The starting design is a 68-residue minibinder that lays its strands and loops against a patch of strands and loops on the tRNA/tmRNA (uracil-C(5))-methyltransferase of Escherichia coli.

Target sequence: MTPEHLPTEQYEAQLAEKVVRLQSMMAPFSDLVPEVFRSPVSHYRMRAEFRIWHDGDDLYHIIFDQQTKSRIRVDSFPAASELINQLMTAMIAGVRNNPVLRHKLFQIDYLTTLSNQAVVSLLYHKKLDDEWRQEAEALRDALRAQNLNVHLIGRATKTKIELDQDYIDERLPVAGKEMIYRQVENSFTQPNAAMNIQMLEWALDVTKGSKGDLLELYCGNGNFSLALARNFDRVLATEIAKPSVAAAQYNIAANHIDNVQIIRMAAEEFTQAMNGVREFNRLQGIDLKSYQCETIFVDPPRSGLDSETEKMVQAYPRILYISCNPETLCKNLETLSQTHKVERLALFDQFPYTHHMECGVLLTAK

Starting binder: MMKKLRTVEAKGHIFEIWEDENENIWAYVKEDGEWKLASRVELRLDPDGVIVEVFYDDEDIELPLYED

Computed backbone of the complex, before any changes:
């Protein structure tokens, strides 16, 4: 298998292997057969980053083989969105013979949406000046004349030049409602938009008929917080990253949501505040005791939940847990299964043709 | 013609960072008195500058591309 050729005829067999692997890992905790959510077999990645290689007059994208450490030329990348592939061709066509734009260019980053917008970043090991800006503006205009809705960014040491903006707005149909999510260059975004829709719809399904409020840890840009808001009276959500919180606030306003409160705070610190161990000035004016959370939602990093957070979530009758790492999910379940049973289990094929799995569990108090 | 940009000591090894006539970046490590091409030479843009990431001796090693 090469980066330019996906083994799409093997998709179902590889997914079946993931299902067996997840079921085996979950066996100590549940005999459920996972609900399986399929990705598009190609063009599912909304972002891609490629090193740029210079070869005389030639210029092209490369990646490095993980095993051999060798450069692999990639002129197309069928795992990435159709727009990314169109831009790969158009960007090289516009840059290859432009001495200003190609000089010291070492990487191009692509970020796209299902709404057919793009932010493209050109990364240099040189200083960027007015001549670069003029040539980049000409490139942007030429790309738009080809109906490629692109915003260009130049990045170099201590320099970021935005010709227009560093963000694009994704529009997702989620359970019959259009959801708007701002995607910011150089920040986390859901890599597989089609799969994100399915994860949001599953989360809505498993929380249907909920009462009271939702508590969410690790909310990011509000991806789940905003979608789930329709199933709860209020949502209280935490996120530590300043750019993510800013994006979440924008998304709240863009979707006209009035029942989500985002707090910029580490999950560990918030756990201490909820347990009454510490007081925080950031929480002044927020009546934590007024929240009646029967459900807690966590989407932790690859390390999973720490022991203090495990103990905190056990106090809630329902735990919704989205995991990018089934191993750490299972480690957490060693503790959580003492107080909760696995009610629902899902596998989301976020990263086709890799060993990685995204999964979800709904846990309910015994 | 290759142009040497920098000599860097890191993780107990001596590296040389070079730029070829096509402006591509290469890294060499001194091993048993001879220079050997480091595998997988990638560039990363950090806030303070460009970092050359090399894979050598089963480790990812970071080399600043330019002096402060």
């Amino acid at each position: 298998m090469t980066p330019e050729h996906l083994p799409t005829e093997q998709y179902e067999a590889q997914l079946a292997e993931k299902v067996v692997r997840l079921q085996s890992m979950m066996a100590p905790f549940s005999d459920l057969v996972p609900e399986v959510f399929r990705s598009p077999v190609s063009h599912y990645r909304m972002r891609a980053e490629f090193r740029i290689w210079h070869d005389g007059d030639d210029l092209y994208h490369i990646i490095f083989d993980q095993q051999t450490k060798s450069r692999i030329r990639v002129d197309s990348f069928p795992a990435a969105s159709e727009l990314i592939n169109q831009l790969m061709t158009a960007m090289i066509a516009g840059v290859r013979n432009n001495p200003v734009l190609r000089h010291k260019l070492f990487q191009i980053d692509y970020l796209t949406t299902l709404s057919n917008q793009a932010v493209v970043s050109l990364l240099y090991h040189k200083k960027l000046d007015d001549e670069w800006r003029q040539e980049a503006e000409a490139l942007r205009d030429a790309l738009r004349a080809q109906n490629l809705n692109v915003h260009l960014i130049g990045r170099a040491t201590k320099t970021k030049i935005e010709l227009d903006q560093d963000y694009i707005d994704e529009r997702l149909p989620v359970a019959g409602k259009e959801m708007i999510y701002r995607q910011v260059e150089n920040s986390f975004t859901q890599p597989n938009a089609a799969m994100n829709i399915q994860m949001l719809e599953w989360a809505l399904d498993v929380t249907k008929g909920s009462k009271g409020d939702l508590l969410e840890l690790y909310c990011g840009n509000g991806n789940f917080s905003l979608a789930l808001a329709r199933n709860f009276d209020r949502v209280l959500a935490t996120e530590i990253a300043k750019p993510s919180v800013a994006a979440a606030q924008y998304n709240i306003a863009a979707n006209h949501i009035d029942n989500v409160q985002i707090i910029r705070m580490a999950a560990e610190e918030f756990t201490q505040a909820m347990n009454g161990v510490r007081e925080f000035n950031r929480l002044q004016g927020i009546d934590l005791k007024s929240y009646q959370c029967e459900t807690i939602f966590v989407d932790p990093p690859r390390s999973g939940l720490d022991s203090e957070t495990e103990k905190m979530v056990q106090a809630y009758p329902r735990i919704l847990y989205i995991s990018c790492n089934p191993e750490t999910l299972c480690k957490n379940l060693e503790t959580l299964s003492q107080t909760h049973k696995v009610e629902r289990l899902a596998l989301f094929d976020q990263f086709p043709y890799t060993h990685h799995m995204e999964c979800g569990v709904l846990l309910t108090a015994k | 013609m290759m142009k040497k940009l920098r000599t860097v000591e890191a993780k107990g090894h001596i590296f040389e960072i070079w730029e070829d006539e096509n402006e591509n970046i290469w890294a060499y490590v001194k091993e048993d008195g001879e220079w050997k091409l480091a595998s997988r030479v990638e560039l990363r843009l950090d806030p303070d500058g460009v970092i050359v990431e090399v894979f050598y001796d089963d480790e990812d090693i970071e080399l600043p591309l330019y002096e402060d």

On one binder strand, E23 hydrogen bonds to the target's H103 and the backbone of K104, while N24 and W26 lean on the target's W53. On another, L43 meets the target's R51 and F106, and L45 rests on L123, R155 and A156. Binder residues I25, V50 and L65 gather around the target's H125, and R40 and F55 lie against its K69.

All structures and outcomes here come from computation, not experiment. Each candidate mutates the binder and is compared with the best design so far.

## Candidate 1: L45D

Which is predicted to bind more tightly, L45D or the starting design? The starting design. Leucine sits against the target's L123, R155 and A156, whereas the aspartate variant cannot be placed reliably. Despite the nearby arginine, this patch probably offers too little compensation for stripping water from a short, charged side chain.

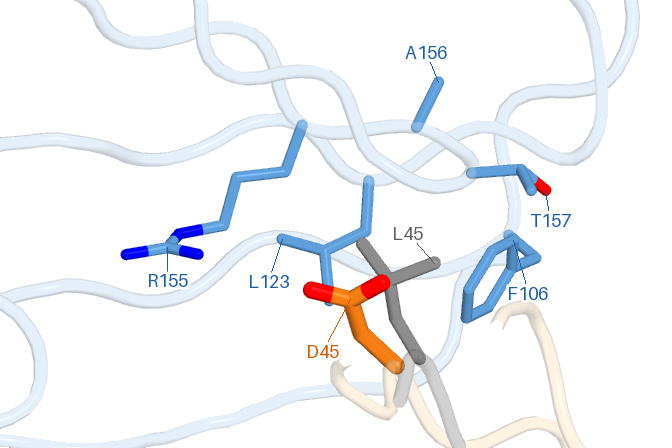
L45D, with the old side chain in gray, the new one in orange, and target residues including L123, R155 and A156 in blue. These views use one predicted model apiece and draw its polar contacts as dashes; the description keeps to bonds found in a majority of the models.

## Candidate 2: E19K/L45V/F55Y/L65V

How does predicted affinity change with E19K/L45V/F55Y/L65V? It falls sharply, and no convincing pose emerges. E19K puts a positive charge where the binder had a salt bridge to the target's K104. The valines shorten side chains that reached the target's L123 and H125, and F55Y adds a hydroxyl to the ring beside its K69. Any of these could contribute.

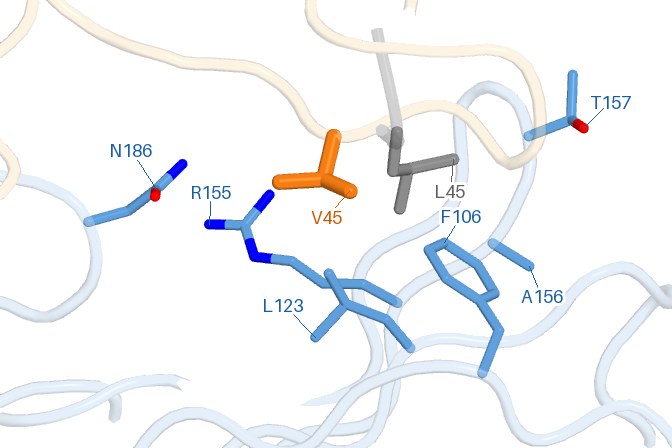
L45V beside the target's F106, L123, R155 and A156.

## Candidate 3: L45I

Gain, loss or no change from L45I? Essentially no change in predicted binding. Isoleucine keeps leucine's contacts with the target's L123, R155 and A156 and also reaches F106. The site seems to accept a differently branched hydrocarbon of the same size, but with no clear benefit, leucine stays.

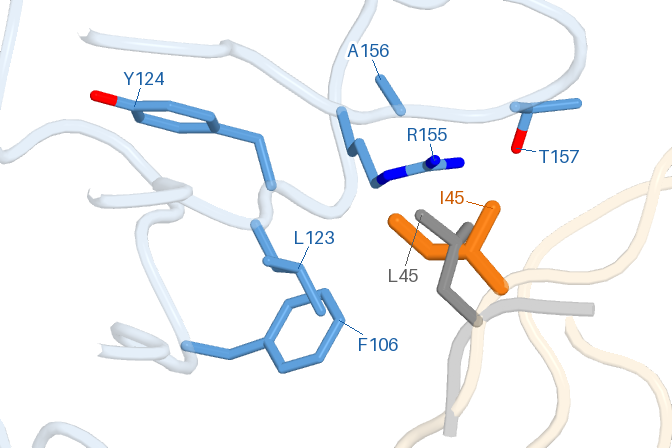
L45I among the target's F106, L123, R155 and A156.

## Candidate 4: E19Y/L43F/L45E/F55Q

Does E19Y/L43F/L45E/F55Q improve or worsen predicted binding? It worsens it greatly, leaving the binder's placement uncertain. The mutations remove the charge that paired with the target's K104, enlarge the residue against R51 and F106, bring an acid to the L123 patch and take away the ring beside K69. The acid echoes L45D, though its share cannot be separated from the rest.

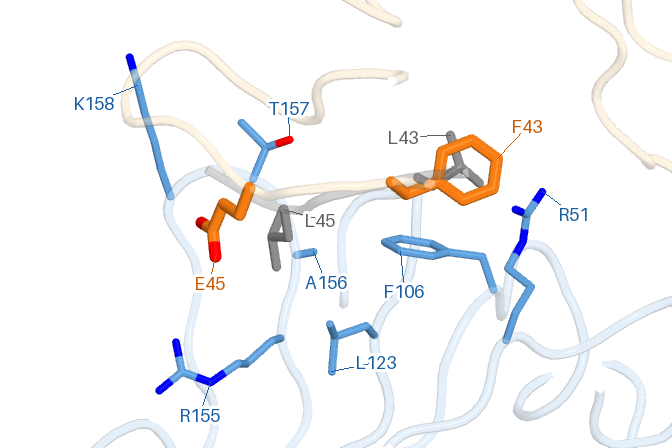
L45E and L43F laid onto the earlier pose, near the target's R51, F106, L123 and R155.

## Candidate 5: G49A

Does G49A weaken binding? Yes, it is predicted to. Glycine and alanine both only graze the target's T157, so the contacts do not explain the loss. One possibility is that this binder strand needs a backbone shape that glycine adopts more easily.

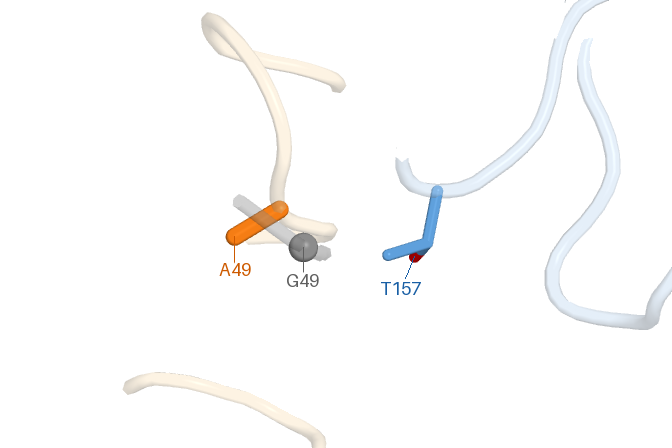
G49A next to the target's T157.

## Candidate 6: N24F

Does N24F disrupt the binder's association with the target? Yes, the modelled association suffers badly, with no dependable pose. Asparagine nestles against the target's W53 and H54 and hydrogen bonds to the H54 backbone. A phenyl ring cannot make that bond and may be too bulky for the space.

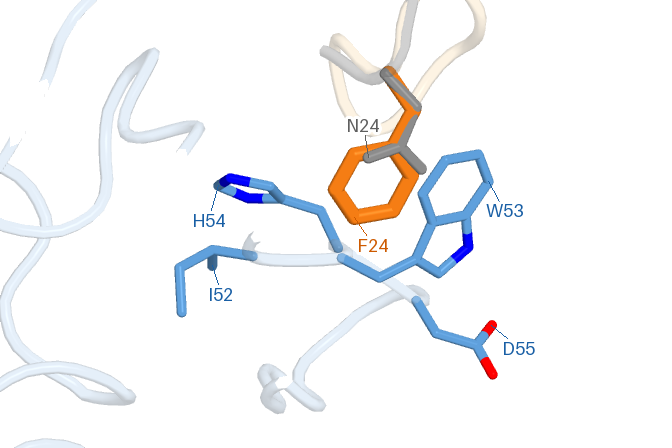
N24F laid onto the earlier pose, beside the target's I52, W53, H54 and D55.

## Candidate 7: L45F

Between L45F and the starting design, which should hold the target more tightly? The prediction favors the starting design. Phenylalanine is hydrophobic like leucine, yet the variant has no well-defined placement. A broad, rigid ring may fit the target's L123, R155 and A156 less well than a branched chain.

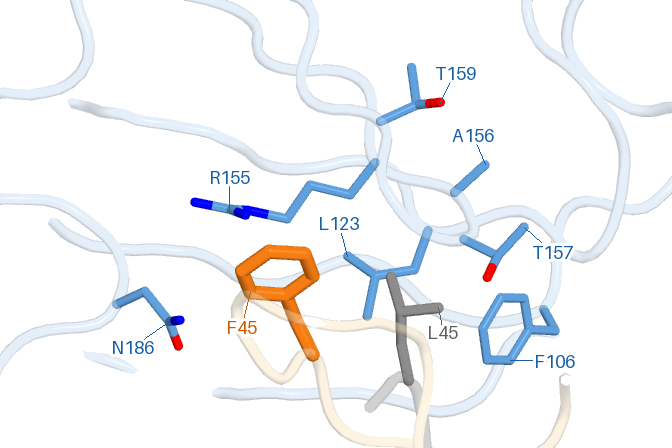
L45F with the target's F106, L123, R155 and A156.

## Candidate 8: E23D

What happens to predicted affinity with E23D? It rises a great deal. Glutamate hydrogen bonds to the target's H103 and the backbone of K104. Aspartate instead lies against K104, and its own backbone hydrogen bonds to the target's H125. Nearby, binder N22 loses contact with the target's D55.

The charge is unchanged, so the benefit plausibly comes from length: one methylene fewer may let the strand settle closer to K104 and H125. E23D becomes the best design so far.

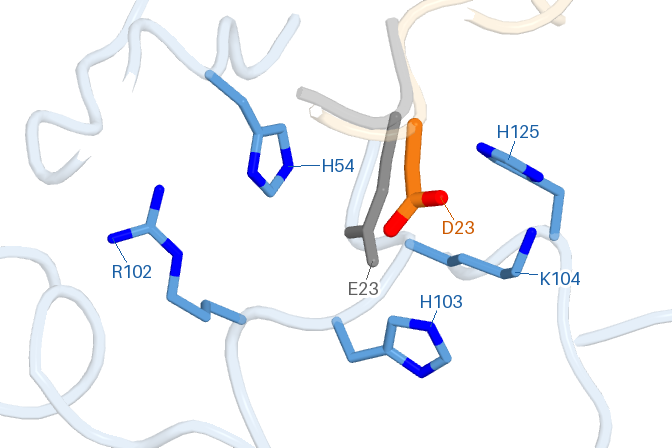
E23D near the target's H103, K104 and H125.

## Candidate 9: L43P

Is L43P a gain, a loss or neither? A predicted gain. In the E23D design, leucine touches the target's F106 and H125. Proline keeps the F106 contact, and its backbone hydrogen bonds to the target's R51. Binder E42 also comes against R51, while Y66 loses its bond to the target's H125 backbone.

Proline often disturbs strands, but here its ring may hold the backbone in a shape that suits R51. L43P is carried forward with E23D.

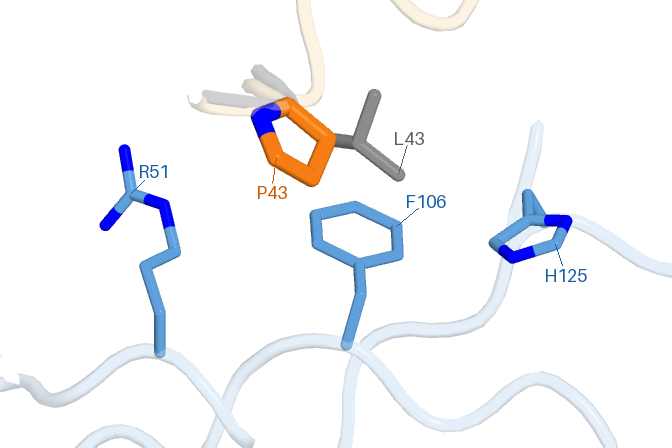
L43P with the target's R51, F106 and H125.

## Candidate 10: N24D

Is binding expected to get better or worse with N24D? Much worse, and the binder has no trustworthy pose. Aspartate is nearly the shape of asparagine, but it is charged and lacks the amide's hydrogen bond donor. That suggests the bond to the target's H54 backbone needs a donor, and that filling the space beside W53 is not enough.

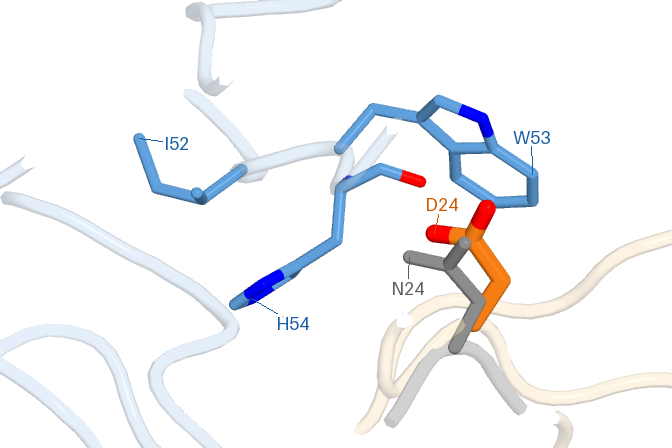
N24D laid onto the earlier pose, by the target's I52, W53 and H54.

## Candidate 11: N24S

Does N24S weaken predicted binding? Yes, severely, again without a reliable placement. Serine is neutral and can donate a hydrogen bond, but it may be too short to reach the target's H54 backbone while covering W53. With phenylalanine and aspartate also losing, this position appears to need both asparagine's size and its amide.

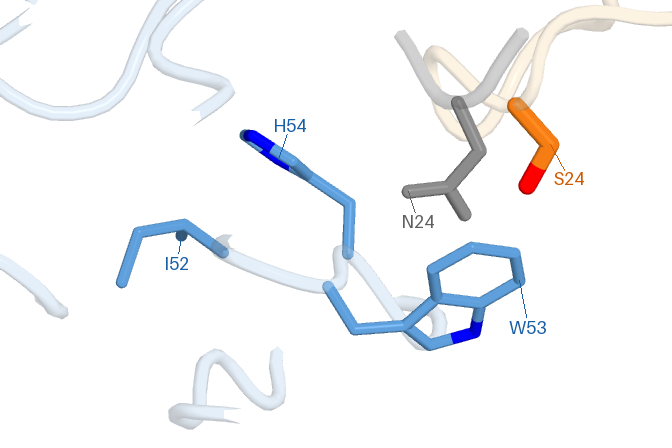
N24S beside the target's I52, W53 and H54.

## Candidate 12: D23S/P43M/P47E/F55E

Does D23S/P43M/P47E/F55E disturb association? Yes, it is predicted to be weaker. In the best design so far, D23 forms a salt bridge with the target's K104 and a hydrogen bond to its backbone; serine stays in contact but loses these bonds. Methionine touches the target's R51 and F106 without proline's backbone bond, and position 47 remains at the fringe of the target's K158.

There are new interactions too, including a salt bridge from binder E55 to the target's K69 and a backbone bond from V41 to its R51. The losses at 23 and 43 may outweigh these, but no mutation is isolated.

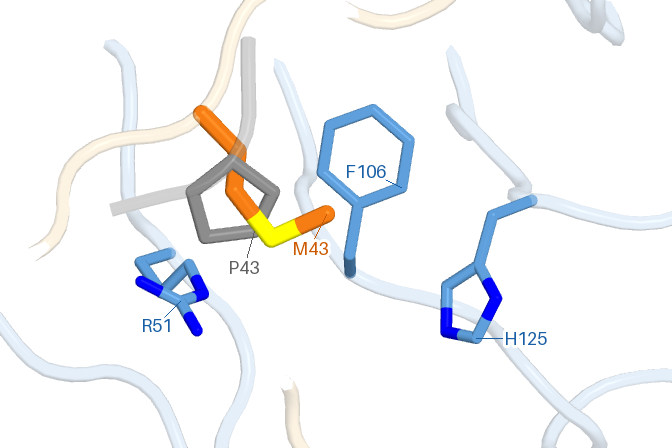
P43M near the target's R51, F106 and H125.

## Candidate 13: L45Y

Which has the tighter predicted binding, L45Y or the best design so far? The best design so far, by a wide margin. Tyrosine retains the contacts with the target's L123, R155 and A156 and adds a hydrogen bond to R155, while binder Y66 regains its bond to the target's H125 backbone. These contacts do not account for the drop, though L45F also hints that a ring fits poorly here.

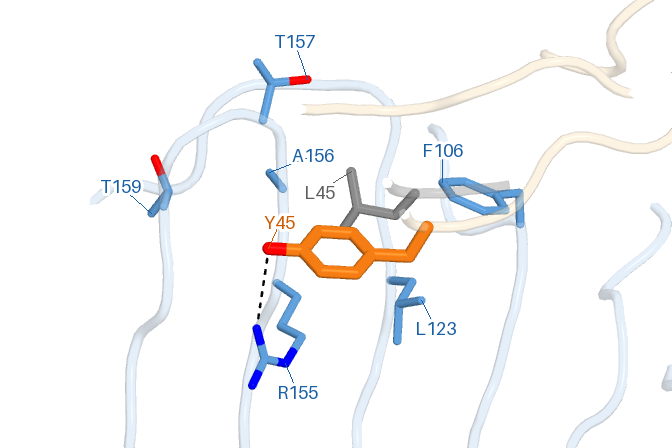
L45Y against the target's L123, R155 and A156.

## Candidate 14: V41T/E42H/P43R/L45D

How does predicted affinity respond to V41T/E42H/P43R/L45D? It drops steeply, and the binder takes a different pose. Threonine finds the target's I63 and the F64 backbone, but histidine gives up E42's salt bridge to the target's R51 and merely brushes Q66. Neither R43 nor D45 holds a steady contact. The strand seems to lose its grip on the surface from R51 to L123, with no single mutation clearly responsible.

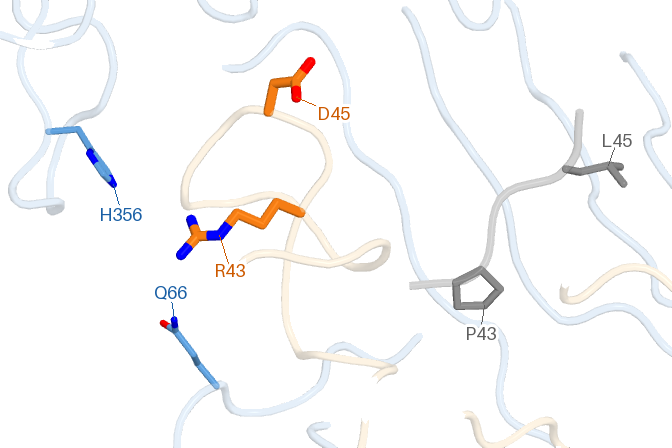
L45D and P43R, with the old binder laid onto the new pose and the target's Q66 and H356 drawn.

## Candidate 15: W26F/R40M/L45R/D48E

Gain, loss or no change from W26F/R40M/L45R/D48E? A large predicted loss, with a shifted pose. Binder F26 still meets the target's W53, M40 keeps F64 but leaves K69, and E48 stays peripheral. R45 forms salt bridges with the target's D109 and E185, yet also approaches its positive R47 and R155.

Meanwhile, binder E42 comes off the target's R51 and F64, and P43 loses its backbone bond. The new salt bridges may come at the price of repulsion and a displaced strand, although the other mutations could also matter.

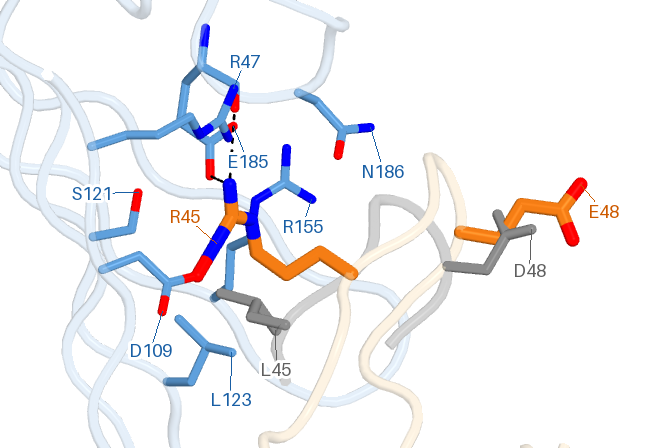
L45R and D48E, with the old binder laid onto the new pose and the target's R47, D109, R155 and E185 drawn.

## Candidate 16: E31D/S39K/V41A/V50I

Does E31D/S39K/V41A/V50I improve or worsen modelled binding? It improves it. Lysine at 39 lies against the target's K69, which serine hardly reached, and isoleucine at 50 offers more hydrocarbon to the same target residues as valine, F106 and H125. Position 31 still has no steady contact, and 41 still only skims the target's F64. Elsewhere, binder E19 gains a hydrogen bond to the target's H125, and the N22 backbone loses one to its H54.

Closer packing at 39 or 50 is a reasonable guess, but the credit belongs to the set, and all four mutations are kept.

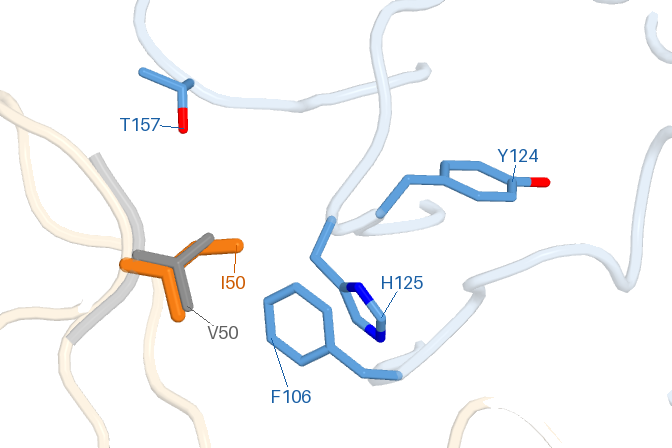
V50I beside the target's F106, Y124, H125 and T157.

## Candidate 17: E42Q

Does E42Q weaken binding? No, predicted binding looks about the same. Glutamine loses the salt bridge with the target's R51 but still rests on R51 and F64, suggesting that packing matters more than charge here. With nothing gained, glutamate stays.

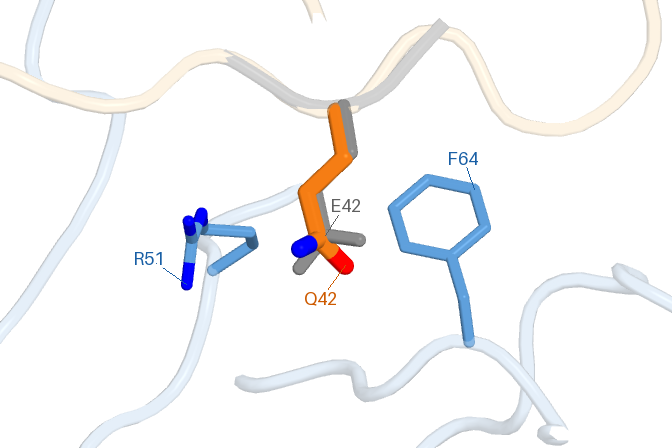
E42Q with the target's R51 and F64.

## What this target wants

The best design overall is candidate 16, carrying E23D/E31D/S39K/V41A/L43P/V50I. It is predicted to bind far better than the start, and its interface is modelled with confidence.

Final binder: MMKKLRTVEAKGHIFEIWEDENDNIWAYVKDDGEWKLAKRAEPRLDPDGIIVEVFYDDEDIELPLYED

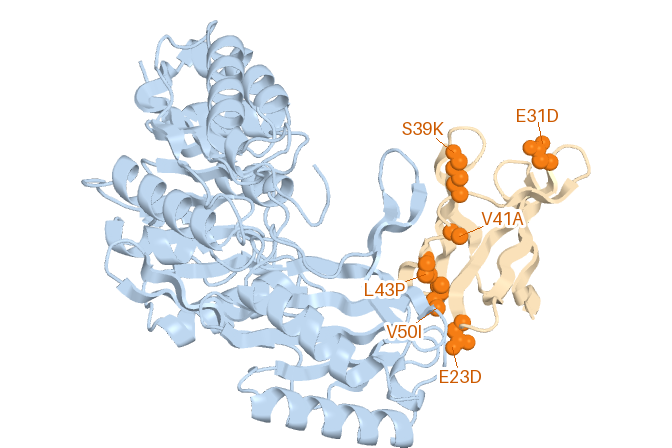
The final complex, with the target in pale blue, the binder in pale orange and the side chains that differ from the start as orange spheres.

The predictions favor short, precisely placed polar side chains at binder positions 23 and 24: aspartate against the target's K104, and asparagine bonded to its H54 backbone. Around them, binder E19 pairs with K104 and W26 covers the target's W53, although neither is tested alone.

Across the target's F106 and L123, the predictions favor compact, nonpolar side chains. Proline suits binder position 43, where the backbone engages the target's R51, and leucine or isoleucine suits 45. Isoleucine at 50 and lysine at 39 are supported as part of a group, while 42 accepts glutamate or glutamine.

They argue against aspartate or aromatic rings at 45, alanine in place of G49, and a larger, smaller or acidic replacement for N24. An added hydrogen bond or salt bridge is no guarantee of better predicted binding: on this surface, side-chain size and fit appear to count for more.